The target is a DUF365 domain-containing protein from Methanosarcinales. Its binding site combines a fairly apolar patch, around a methionine and a tyrosine, with a glycine-rich loop and a charged rim.

Target sequence: MDEIVSIIFPLPKEAIDFMFSNNRDVYIKYTSREPKKKSRIRIKKNITLFIYQSGGGKSIVGEATIKKIDFLDMNTILNTYHGRLMISDDEFRRYAKGRENKKALVLELTGLKRYKKEIQISKPVTMAGIFLTTEKMREVIGDV

The starting design is a 63-residue minibinder: SKEERRKKAEELLDVLIEYLEYAERYAKSGGKEEEENQFPIDGDDIGMMLYIAREIRRYLLDD

In silico complex, binder last:
């Protein structure tokens, strides 16, 4: 059984710039992985989150370590993580429109770091993201 | 500016197309995990696509 050591999640360029310029350390994504998801893949704390720039470039622009994992609705997220989200509160409200009561994946991050030289990868990452074992991480990202 | 808004919309359109191409591959596979370590496509991904499309419209059409 291969252990998952990292994930790659995408963000568009504007969100990446906002996140790093404002040191926003909470990543939000609506996904069905927890707690009632059918996926066999579990996100675990203390693994690396790689940030992929969506929409071209095929590059990893930074990383962080996952400190805490939650599934919370919109109002709870806004109350708990005010000023920490990787996008503005207004942008998150637009993302959540029509699913405000649905729980979203919430990742609290530590060690947020934007690379001086982006890592070009040979295979594109979809907006759905990917999980990596140690061996797969070396194949996709190269040097560790 | 109007030029900046158009550029942002173009970047988001590229994101949306990339996402739809993956969703098409996923659908053609019958929902199997044909590509290793991929997240499956479900209603949450459709929601993200809808959000992206709404943001594109907002950048292009809002005054």
């Amino acid at each position: 059984m291969d252990e998952i050591v990292s994930i790659i999640f995408p963000l568009p360029k504007e969100a990446i710039d906002f996140m790093f310029s404002n040191n926003r350390d909470v990543y939000i994504k609506y996904t069905s992985r927890e707690p009632k998801k059918k996926s066999r893949i579990r996100i675990k704390k203390n693994i690396t989150l790689f940030i992929y720039q969506s929409g071209g470039g095929k590059s990893i622009v930074g990383e962080a370590t996952i400190k805490k994992i939650d599934f919370l609705d919109m109002n709870t997220i806004l109350n708990t993580y005010h000023g920490r989200l990787m996008i503005s509160d207004d942008e998150f409200r637009r993302y959540a429109k029509g699913r405000e009561n649905k729980k979203a994946l919430v990742l609290e991050l530590t060690g947020l770091k934007r690379y001086k030289k982006e890592i070009q990868i040979s295979k594109p990452v979809t907006m759905a993201g990917i999980f990596l074992t140690t061996e797969k991480m070396r194949e996709v990202i190269g040097d560790v | 500016s109007k030029e900046e808004r158009r550029k942002k919309a173009e970047e988001l359109l590229d994101v949306l197309i990339e996402y739809l191409e993956y969703a098409e591959r996923y659908a053609k596979s019958g929902g199997k995990e044909e590509e290793e370590n991929q997240f499956p496509i479900d209603g949450d991904d459709i929601g993200m696509m809808l959000y992206i499309a709404r943001e594109i419209r907002r950048y292009l059409l809002d005054d």

Binder helix 1 lies along target E14, S54, G55 and M127, the connecting loop passes target R33, and helix 2 covers target E91, R94 and Y95. All structures and outcomes here come from comparing predicted complexes, and none is measured. Each mutant is made from the best design so far, the parent.

Y51K replaces a helix 2 tyrosine that hydrogen-bonds to target E91 and rests against R94 and Y95. The mutant is predicted to be a far worse binder than the parent, with no reliable placement on the target. Lysine could pair with E91, but it probably cannot replace the ring's broad face, and it brings positive charge near R94.

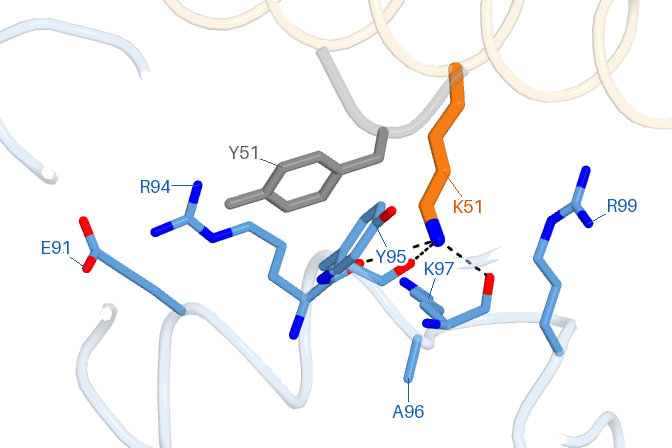
Y51K beside target E91, R94 and Y95, with the old side chain gray, the new one orange and target residues blue. Each close-up shows one of several predicted models, with close polar atoms joined by dashes; the text follows the consensus of the predictions, so the two can differ.

R54E reverses the charge of a helix 2 residue that only grazes target K97. It produces no net change in predicted binding. The glutamate finds no lasting partner, suggesting a peripheral position, although binder E35 picks up a salt bridge to target K123.

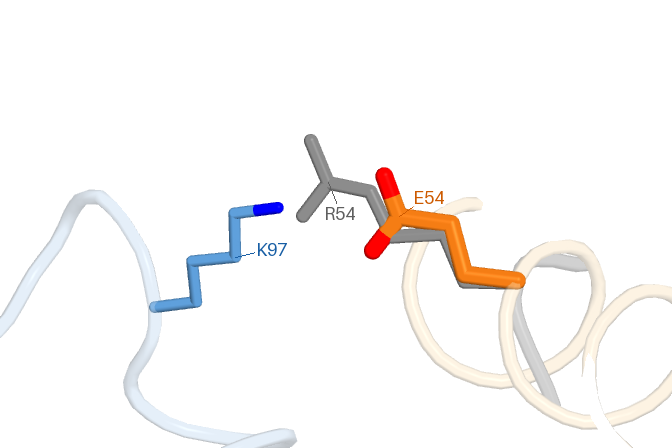
R54E near target K97.

N37D/D42E/Y51R alters binder N37, which hydrogen-bonds to the backbone of target F131, and D42, which hydrogen-bonds to target S32, along with the same tyrosine. The computed outcome is a large loss, and the docking becomes uncertain. Trading the ring for another cation is the likely cause, though the loop substitutions may contribute.

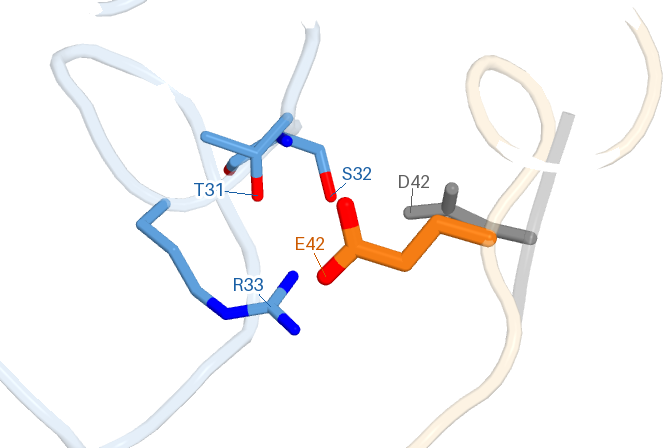
D42E, laid onto the parent's pose, beside target T31, S32 and R33.

E33Q/Q38M/R54W changes binder Q38, which leans on target I130, and two residues with little or no contact. The modelled interaction is essentially unaffected. Methionine keeps the I130 contact, glutamine just brushes target I41, and tryptophan finds nothing to settle against, so the added hydrophobic surface seems to go unused.

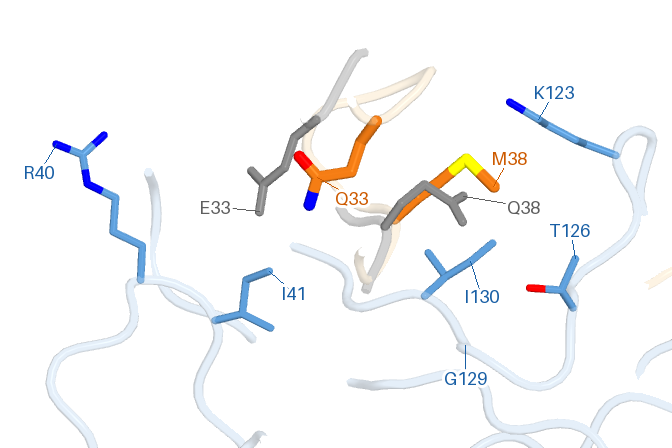
Q38M and E33Q with target I41, G129 and I130.

D42A removes the binder loop's hydrogen bond to target S32. Predicted binding is comparable. Alanine hardly reaches S32 and the binder shifts, bringing its L12 onto target P12 and its D45 onto M127 while losing other contacts. The hydrogen bond appears dispensable, perhaps because these gains compensate.

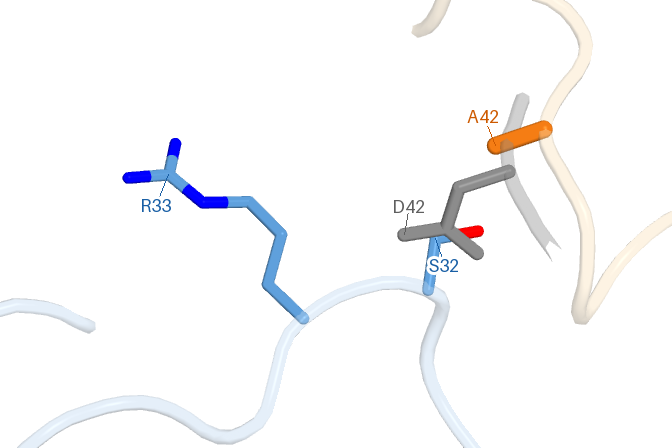
D42A beside target S32 and R33.

N37D/M48L/Y51K revisits the binder residues that meet target F131 and the E91 region, and also changes M48, which lies against target Y95 and M127. This is predicted to be a far worse binder, with no dependable pose. Y51K does as much alone, so we learn little about the other two substitutions.

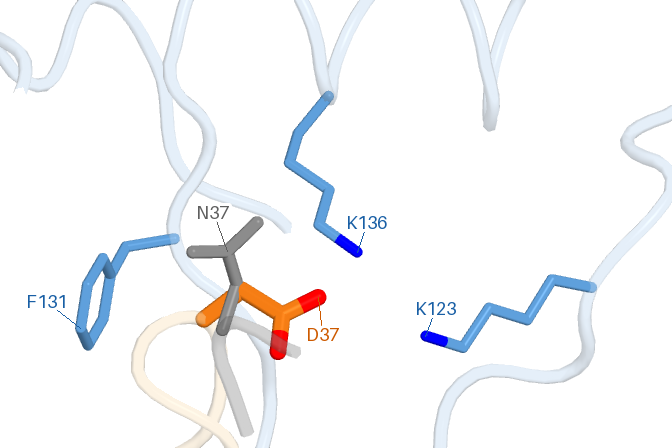
N37D near target K123, F131 and K136.

V15I enlarges a helix 1 residue touching target S54 and M127. It produces no real change in predicted binding. Isoleucine keeps those contacts and reaches target G55, so there seems to be room for another carbon but little reward for it.

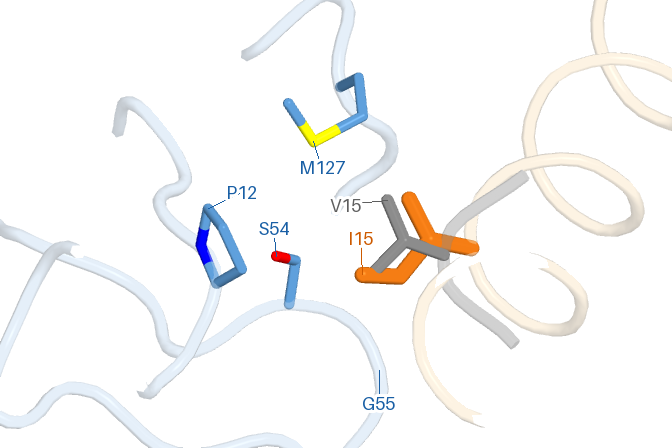
V15I among target P12, S54, G55 and M127.

D14N/Y19R/R58Q changes binder residues that contact target G55, M127 and R94, respectively. The computed result is a large loss. No trustworthy complex emerges, so contacts cannot explain it, and no single substitution can be blamed.

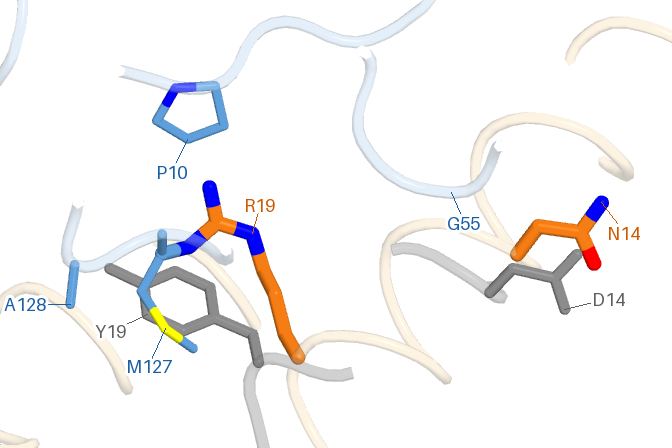
Y19R and D14N near target P10, G55, M127 and A128.

Y19K replaces only the helix 1 tyrosine that lies on target M127. The predicted interaction is about the same. Lysine still touches M127, presumably through its aliphatic stem, and binder E18 gains contacts with target Y52 and G56 while some others fade. Loss of this ring alone is therefore unlikely to explain the previous mutant.

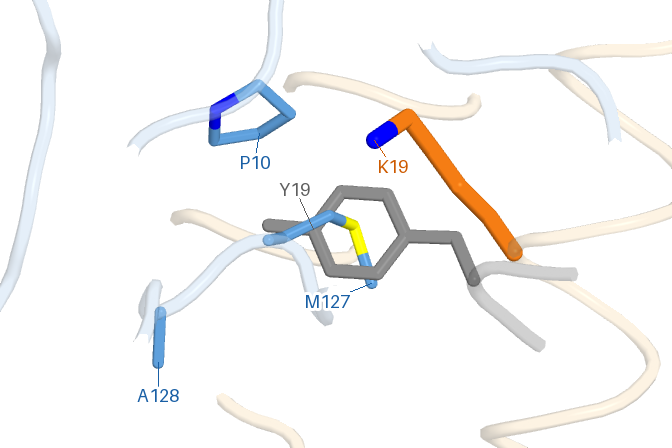
Y19K with target P10, M127 and A128.

E55Q neutralizes a helix 2 glutamate that forms a salt bridge with target R94 but sits close to target E91. Binding is expected to be comparable. Glutamine makes only slight contact with either, and binder R58 now pairs with E91. Attraction and repulsion are removed together and may roughly cancel.

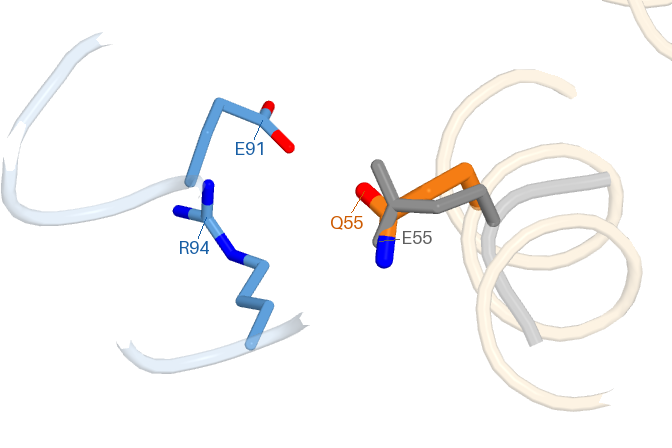
E55Q beside target E91 and R94.

K8E/F39Y/R58L changes binder K8, salt-bridged to target E14, F39, nestled among target F9, R33 and A128 through F131, and R58, which lies against target R94. The mutant is predicted to bind about as well as the parent. The glutamate faces a like charge, tyrosine retains only R33, and leucine touches R94 without repelling it. Gains along helix 1 may offset the losses, but the phenylalanine's extensive packing looks replaceable.

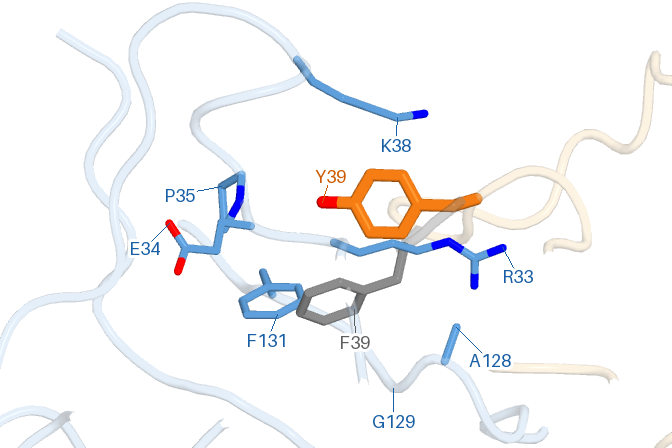
F39Y among target R33, A128, G129 and F131.

Y22W enlarges a helix 1 aromatic that rests on target T126. It produces a gain in predicted binding and becomes the parent. The indole spans both T126 and M127, and that wider apolar cover is the likely reason. Binder L12 also reaches target P12, though it does so in neutral mutants too, and binder Q38 hydrogen-bonds to the target F131 backbone.

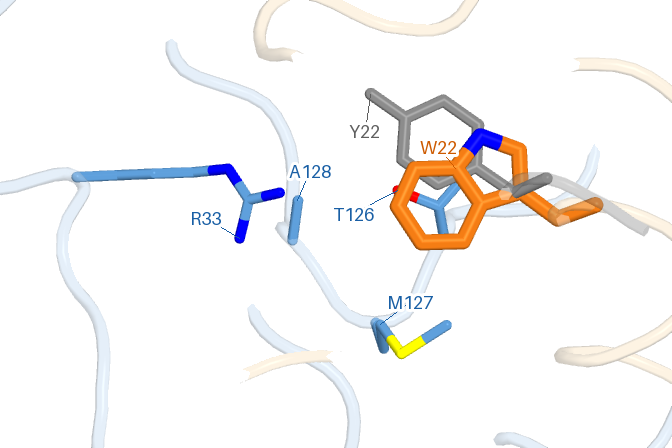
Y22W with target T126, M127 and A128.

E11K, made on the Y22W parent, reverses a helix 1 charge that just skims target K13. The computed outcome is a wash. Lysine makes no persistent contact, and binder Y59 loses a hydrogen bond to target E14. In this pose, position 11 apparently contributes little.

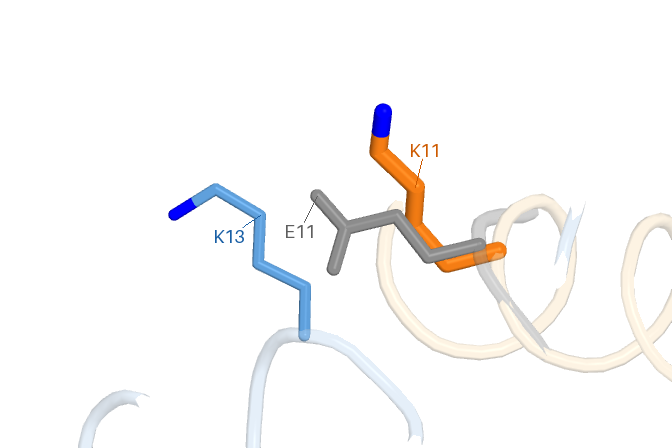
E11K near target K13.

V15S/F39D/Y51F changes binder V15, now against target P12, S54 and G55, F39, now against target R33, I41 and F131, and Y51, still bonded to target E91. The predicted interaction benefits, and all three substitutions pass into the new parent. Serine hydrogen-bonds to both the side chain and backbone of target S54, and aspartate forms a salt bridge with R33. Phenylalanine covers target E91, R94 and Y95, suggesting that the ring matters more than its hydroxyl. Binder E11 also pairs with target K13. Better polar matching is a plausible explanation, but no substitution can be credited individually.

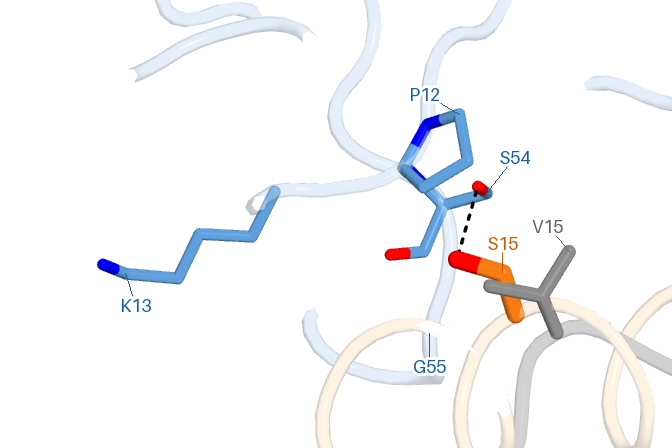
V15S beside target P12, S54 and G55.

I41W/E55Q/R58M changes binder I41, in glancing contact with target R33, and the E55 and R58 pair that meets target R94. Predicted binding is poorer. Tryptophan reaches target T31, P35 and F71, glutamine hydrogen-bonds to E91 and R94, and methionine rests on R94. The binder shifts, however, and its E11 and L12 lose contact with target E14. Since E55Q and R58L appeared in neutral mutants of an earlier parent, the bulky tryptophan is a suspect, though untested alone.

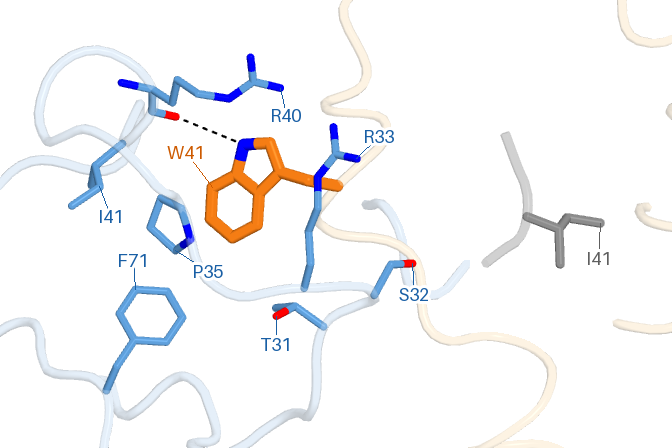
I41W with target T31, P35 and F71, the parent laid onto the new pose.

G43E adds a side chain at the start of helix 2, where glycine has no consistent contact. The mutant is predicted to be as good a binder as the parent and is not kept. Glutamate forms a salt bridge with target K102, but binder D44 already pairs with that lysine, so another acid may add little.

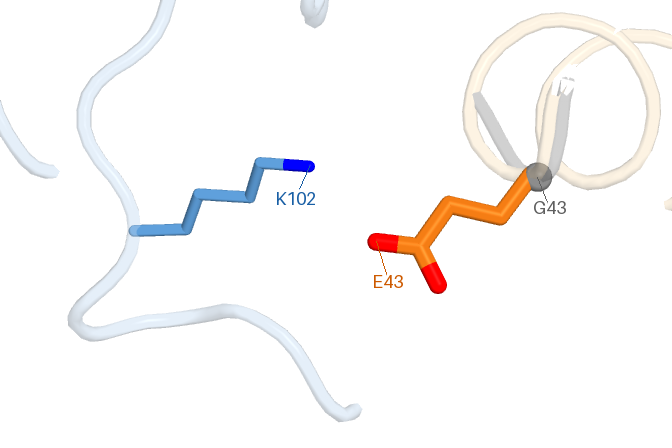
G43E near target K102.

The best design carries V15S/Y22W/F39D/Y51F and is predicted to bind far better than the starting design, with a confidently modelled interface.

Final sequence: SKEERRKKAEELLDSLIEYLEWAERYAKSGGKEEEENQDPIDGDDIGMMLFIAREIRRYLLDD

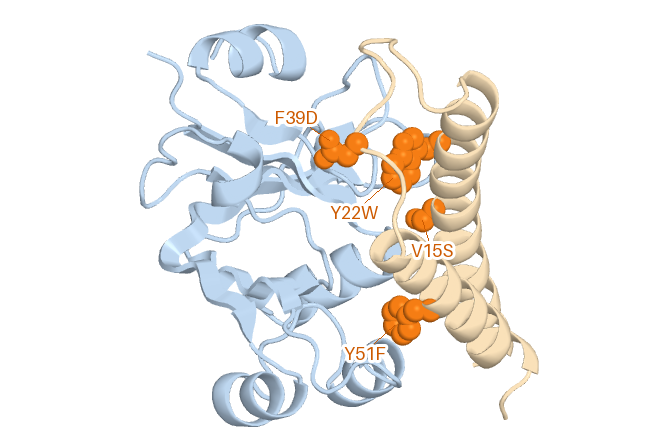
The final complex, with the target pale blue, the binder pale orange and the side chains that differ from the start as orange spheres.

The predictions favor an aromatic ring at binder position 51, against target R94 and Y95, and a broad one at position 22, across target T126 and M127. These have the clearest support from single substitutions. Binder Y19, M48 and M49 complete the cover over M127, although lysine is tolerated at position 19 in the starting design.

Around this core, the models favor matched polar groups: a small hydroxyl at binder position 15 for target S54 and an acid at 39 for target R33, both supported only in combination. Binder E18 bonds to target Y52 and the G55 and G56 backbone, D45 pairs with target R33, and D44 with target K102, though none of these is tested by substitution.

The main thing to avoid is a long cation at binder position 51. Bulk at position 41 and the D14N/Y19R/R58Q combination also warrant caution, while single charge changes at binder positions 11, 42, 43, 54 and 55 make little predicted difference.